Designing a nanobody against a gamma-glutamylcyclotransferase family protein

The site on this gamma-glutamylcyclotransferase family protein, from a Syntrophomonadaceae bacterium, posed a problem of mixed chemistry. Two helical stretches presented phenylalanine and leucine side chains among several arginines, with acidic residues in the adjoining loops. A nanobody had to cover the greasy surface while accommodating both kinds of charge around it.

Target sequence: MGELVFVYGTLMREQGNHRRFFQGNPEVEFVDEGVVEGLGLYKVAAGYPGAVREKGAFTRGEVFRVSRRVLRSLDLLEDEGDLYIRRKTQVRLQSGAMVEAWVYLWNRKPDPKTRVSEHEQPWCSSSPTGKRIL

Starting nanobody: QVQLQESGGGLVQPGGSLRLSCAASGSTSRILIMGWYRQAPGKQREQVATILIYGGGRYADSVKGRFTISRDNAKNTVYLQMNSLKPEDTAVYYCNAFRLLRGGRHEDSWGQGTQVTVSS

A model of the two together, with the target as the first chain:
């Protein structure tokens, strides 16, 4: 049994928090890449993004199946209830299927200047210098 | 901030077992990951096993099936049960705690290490 989570930032494969929290974890399974319509993506801090509801936008990411224990750990990582709010949303998988998954929505007003355009997605933590984001 | 105290190291014959413990004290309320790394003489430190505050353990390929990591959140303590020990497991074992700070920053804290020696 598990919960579906749509991630669009540092928990995606090849990103720093994926290596720390997901990679090699038997309670975590990659499902597919996916897109959530109606979410705009923003660089809300150095090293991580946030998504907010935004008509006409979409956010690309990945869906994982995680145990309820791992979901609880993700709530702590994302400071759920303060920095992010966890909500159910519909995700269109690369396979074409629609699934319901949890998503962490940024719980602040983003700076419009930090918007990540749809053609620049999925988000990547790399900087011009190539320094790793911790 | 976070102090880590390892125990349980020692000398053991090949095929033997040891159980490492690491107790965290200080500012422990946002420790999301605890785990064990090891460093043999002349080699780089490598990850052995890590465990989430809620969730299962993750292991290096070289120790899968032989080592088991567990965590007692009430005691802020992580354990590493090491079975079927081999000479190549000889190393100093370091406890690590990953703590989330404000603003998405994080802090890695390290113990002083405990020696594990598997003598043939």

Every structure and every effect on binding described here was a computational prediction, not a measurement. Each mutant was made from the baseline, the best design up to that point, and compared with it. Residues belong to the nanobody unless identified as the target's.

1. The first mutant combined R to K at position 30 in CDR1 with L to E at position 52 in CDR2. R30 had only grazed target L76 and D79, while L52 rested against target F21. The pair scored far below the baseline, and the nanobody could no longer be placed reliably. Putting a carboxylate against an aromatic face was the likelier problem, although this mutant could not separate the two substitutions.

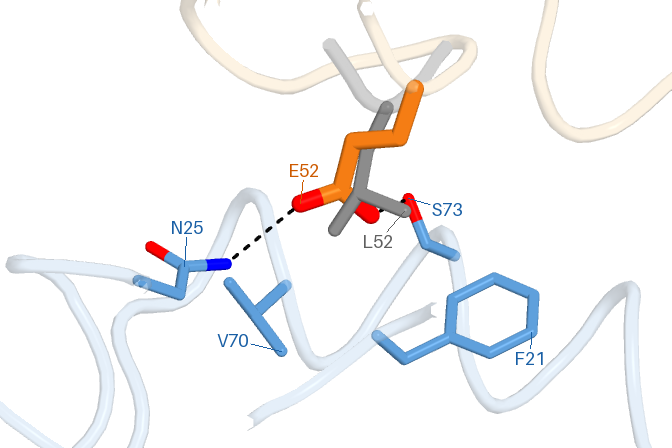
L to E at position 52 beside target F21, N25, V70 and S73, with the old side chain gray, the new one orange and target residues blue. In every panel, a dashed line is a polar contact in that particular model; a bond that most other predictions lack is treated as absent in the text.

2. Two neighboring CDR2 glycines changed together, G to R at position 56 and G to M at position 57. The G56 backbone had hydrogen-bonded to target E27, and G57 lay at the edge of target G24 and P26. This mutant also scored far below the baseline, with no dependable model of the complex. The loop may have needed glycine's small size or backbone freedom at one or both positions.

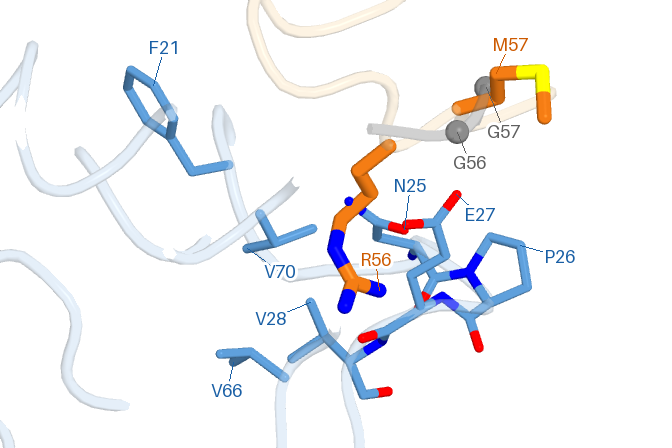
G to R at position 56 and G to M at position 57, laid onto the earlier design's pose near target F21, N25, P26, E27 and V70.

3. L to F at position 52 was paired with G to N at position 104 in CDR3. The leucine had contacted target F21, and the glycine just reached target Y48. The result scored far below the baseline, and its docking was uncertain. If position 52 was responsible, hydrophobicity alone was insufficient there and shape mattered too.

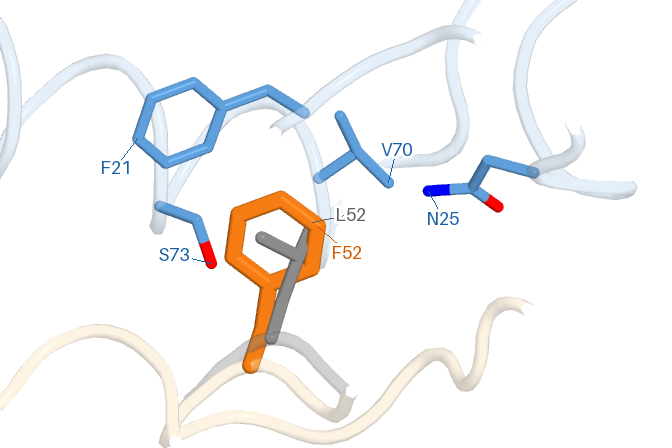
L to F at position 52, with target F21, N25, V70 and S73.

4. Within CDR2, G to R at position 55 accompanied R to K at position 58. G55 had skimmed target E27, R69 and V70, whereas R58 lay against target G24 and hydrogen-bonded to the backbone of target R19 and Q23. Together they scored far below the baseline, leaving no trustworthy contacts to inspect. Lysine may have failed to bridge the backbone groups that arginine spanned, or the new arginine may have crowded target R69.

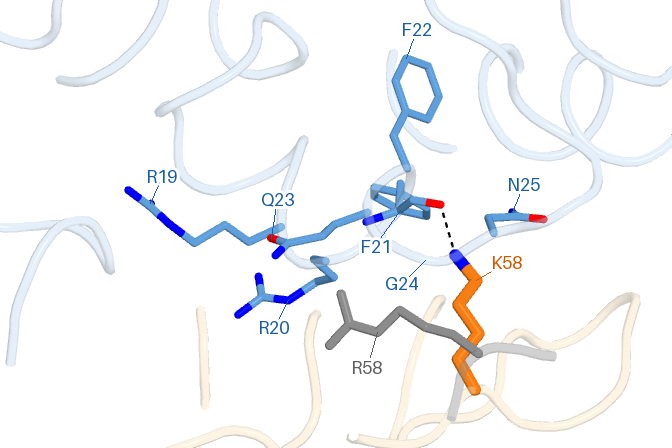
R to K at position 58, alongside the target stretch from R19 to N25.

5. G to T at position 55 came alone, replacing the glycine that lightly touched target E27, R69 and V70. It scored far below the baseline and gave no convincing complex. Even a modest branched side chain was costly, suggesting either little room or a backbone conformation suited to glycine.

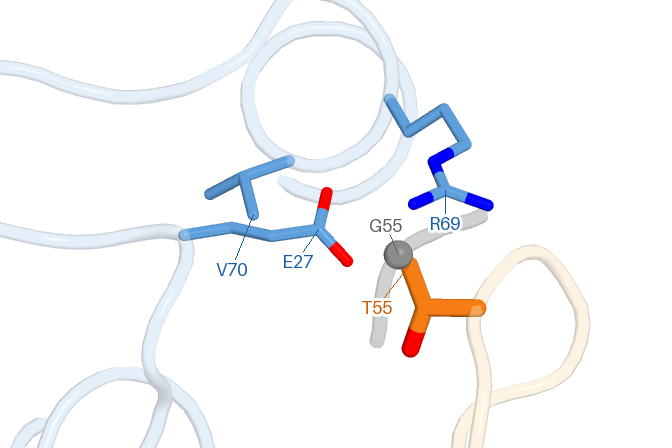
G to T at position 55, near target E27, R69 and V70.

6. I to S at position 53 changed a CDR2 residue that had leaned on target L76. The mutant scored far below the baseline, with its position on the target unresolved. A small polar serine presumably could not replace the hydrophobic cover that isoleucine gave the target leucine.

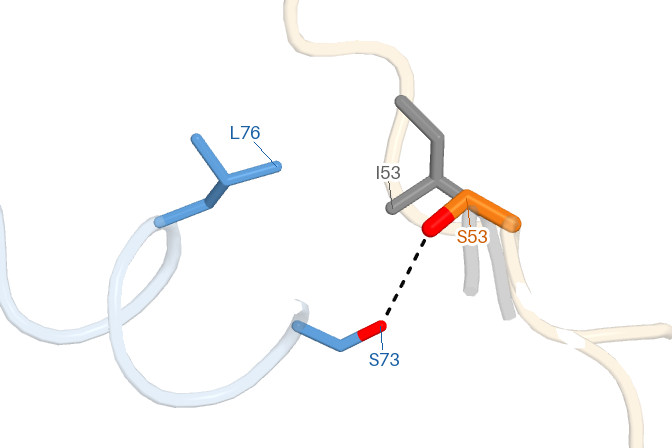
I to S at position 53, with target S73 and L76.

7. L to A at position 32 in CDR1 was combined with G to K at position 57. L32 had spanned both helices, touching target F21, L76 and L77, while G57 brushed target G24 and P26. The combination scored far below the baseline and could not be docked with confidence. Trimming the leucine plausibly left a hydrophobic gap, but the lysine could also have disturbed CDR2.

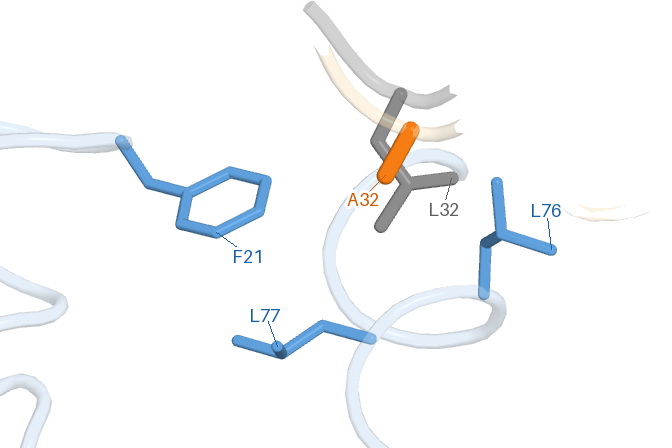
L to A at position 32, facing target F21, L76 and L77.

8. G to F at position 55 put an aromatic ring where glycine had made glancing contact with target E27, R69 and V70. It scored far below the baseline, again without a reliable binding mode. Arginine, threonine and phenylalanine mutants had now fared alike, the latter two in isolation, which pointed to a constraint of space or loop geometry.

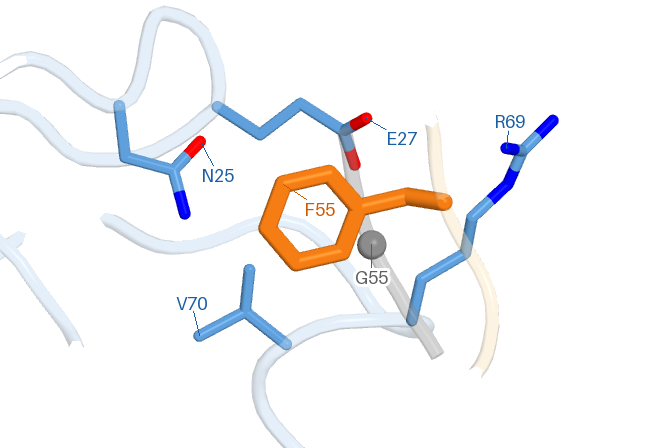
G to F at position 55, among target N25, E27, R69 and V70.

9. In CDR3, F to Y at position 98 came with H to Q at position 106. F98 had lain against target R20 and F21, and H106 had scarcely reached target R20. This mutant scored above the baseline, and both substitutions were carried forward. Y98 kept the ring's contacts, Q106 met target L134, and R30 gained a hydrogen bond to the backbone of target L76. Adding polarity while keeping the ring may have suited this partly charged surface, though neither substitution could be credited alone.

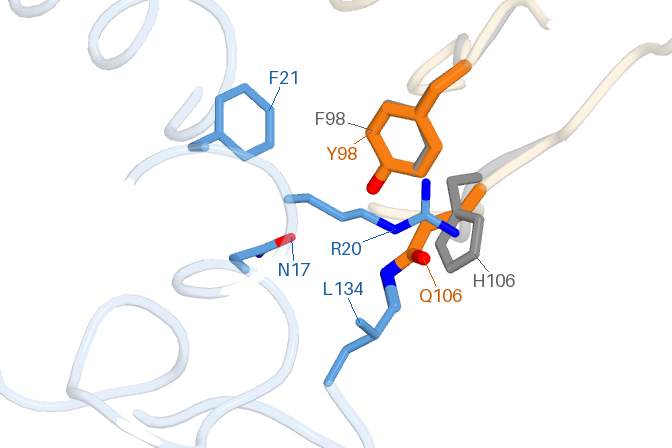
F to Y at position 98 and H to Q at position 106, with target N17, R20, F21 and L134.

10. R to D at position 58 reversed a charge in CDR2. In the new baseline, R58 hydrogen-bonded to the backbone of target R19, R20 and Q23 and lay along target G24 and N25. The mutant scored below the baseline. Aspartate kept only faint contact with target Q23 and G24, probably because it was short and could not donate hydrogen bonds to the carbonyls at the helix end.

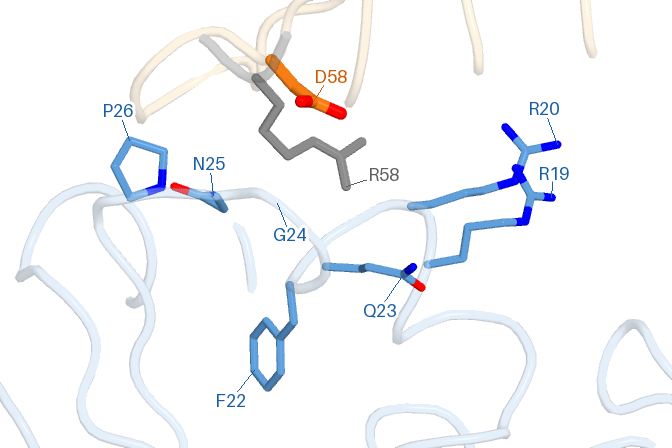
R to D at position 58, beside target R19, R20, Q23, G24 and N25.

11. L to K at position 100 replaced a CDR3 leucine that had rested on target L77. It scored far above the baseline and took its place. The lysine hardly touched target L77, while I53 picked up a contact with target S73. These small changes did not explain so large a gain, although a positive charge may have suited the neighborhood of target D79.

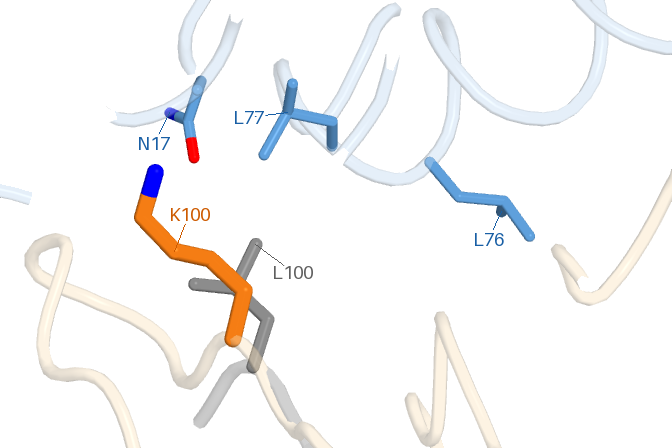
L to K at position 100, with target N17, L76 and L77.

12. R to K at position 30 now appeared alone. By this stage R30 hydrogen-bonded to the backbone of target L76 and formed a salt bridge with target D79. The mutant scored about level with the baseline and was not kept. K30 retained the salt bridge without the backbone bond, and K100 also paired with target D79. This tolerance cast further suspicion on E52 in the first mutant, though the backgrounds differed.

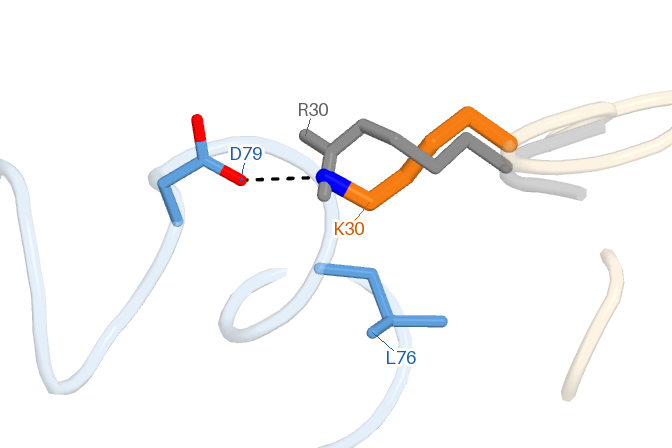
R to K at position 30, near target L76 and D79.

13. Y to H at position 54 in CDR2 was joined by the reversion Y to F at position 98. Y54 had stretched across target R69, R72, S73 and L76, hydrogen-bonding to target R72 and, through its backbone, to target S73. Y98 had contacted target R20 and F21. The pair scored below the baseline. Histidine lost the bond to target R72 and the contact with target L76, while F98 kept the same partners. The links from R30 to target L76 and from I53 to target S73 also disappeared. The smaller ring at 54 seemed the likelier cause, but the reversion may have contributed.

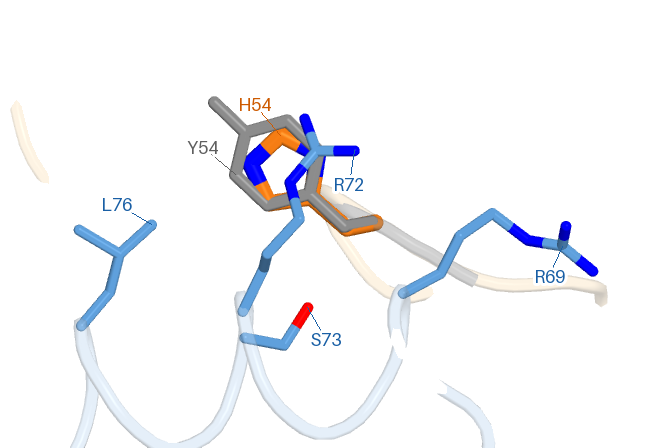
Y to H at position 54, against target R69, R72, S73 and L76.

14. Y to A at position 54 removed the ring that lay along target R69, R72, S73 and L76. This single substitution scored far below the baseline. Alanine still touched target R69 and S73 and kept the backbone bond, but lost target R72 and L76. Elsewhere, R30 lost its bond to target L76, G56 its bond to target E27, and I53 its contact with target S73. A new hydrogen bond from Y98 to target N17 did not compensate. The Y54 ring apparently helped seat the surrounding loops.

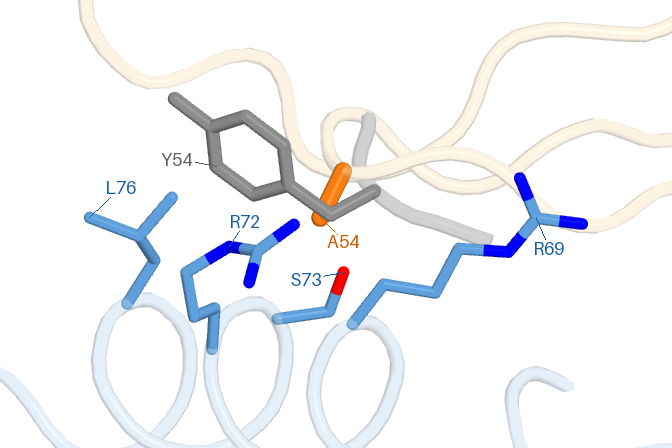
Y to A at position 54, with target R69, R72, S73 and L76.

15. R to H at position 30 was combined with Y to D at position 54. The arginine had engaged target L76 and D79, and the tyrosine had covered the target helix from R69 to L76. The mutant scored far below the baseline, and no credible complex emerged. Losing the ring could have sufficed, as it had with alanine, and a mostly neutral histidine would also be a poor partner for target D79.

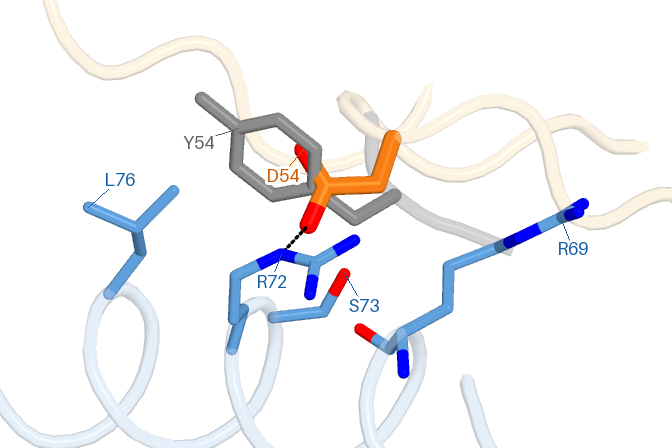
Y to D at position 54, beside target R69, R72, S73 and L76.

16. R to F at position 99 and R to G at position 105 replaced two CDR3 arginines, neither in steady contact with the target. The mutant scored above the baseline, and both substitutions were kept. F99 made no lasting contact and G105 only grazed target Y48. However, Y98 now touched and hydrogen-bonded to target N17, and K100 bonded to the backbone of target L76. R30 gave up its bonds to target L76 and D79, and I53 its contact with target S73. The benefit was probably indirect, through a reshaped CDR3 or less positive charge near an arginine-rich site.

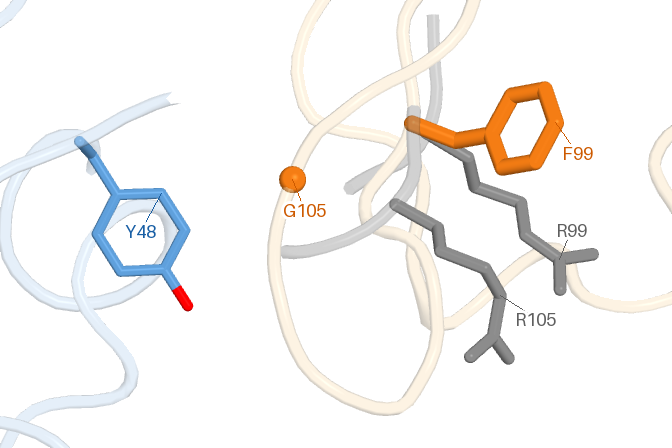
R to G at position 105 and R to F at position 99, with target Y48.

That last mutant was the best design overall, scoring far above the start with a confidently predicted interface. It carried Y98, F99, K100, G105 and Q106, all in CDR3. In its model, K100 also formed a salt bridge with target D79, and Q106 hydrogen-bonded to target N17 and touched target L77.

Final nanobody: QVQLQESGGGLVQPGGSLRLSCAASGSTSRILIMGWYRQAPGKQREQVATILIYGGGRYADSVKGRFTISRDNAKNTVYLQMNSLKPEDTAVYYCNAYFKLRGGGQEDSWGQGTQVTVSS

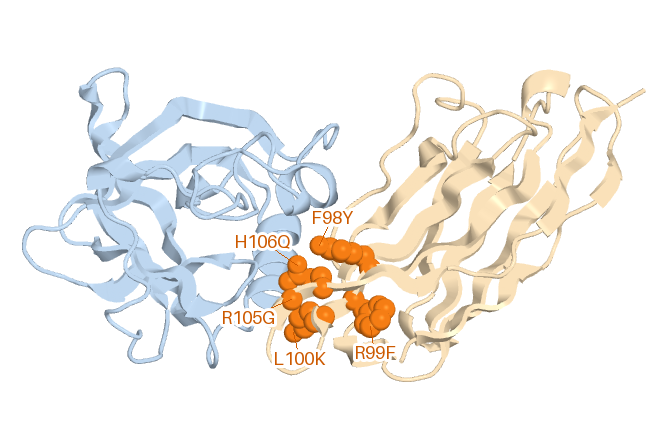
The whole final complex, with the target pale blue, the nanobody pale orange and side chains that differ from the start as orange spheres.

For this target, the predictions favored an aliphatic center of L32, I33, L52 and I53 over target F21, L76 and L77, although only I53 was tested alone and I33 was never varied. Around it, they favored tyrosine at 54 along the helix bearing target R72, arginine at 58 to bond to the target backbone, and glycine at 55, with less direct support for glycines at 56 and 57. In CDR3, the preferred arrangement had an aromatic ring at 98 against target R20 and F21, lysine at 100 near target D79, glutamine at 106, and the unvaried D108 paired with target R20. Position 30 accepted arginine or lysine, and the arginines at 99 and 105 were better replaced, at least as a pair. To preserve predicted binding, the changes to avoid were shrinking Y54, adding a side chain at 55, making 58 acidic, or putting polar residues in the hydrophobic center.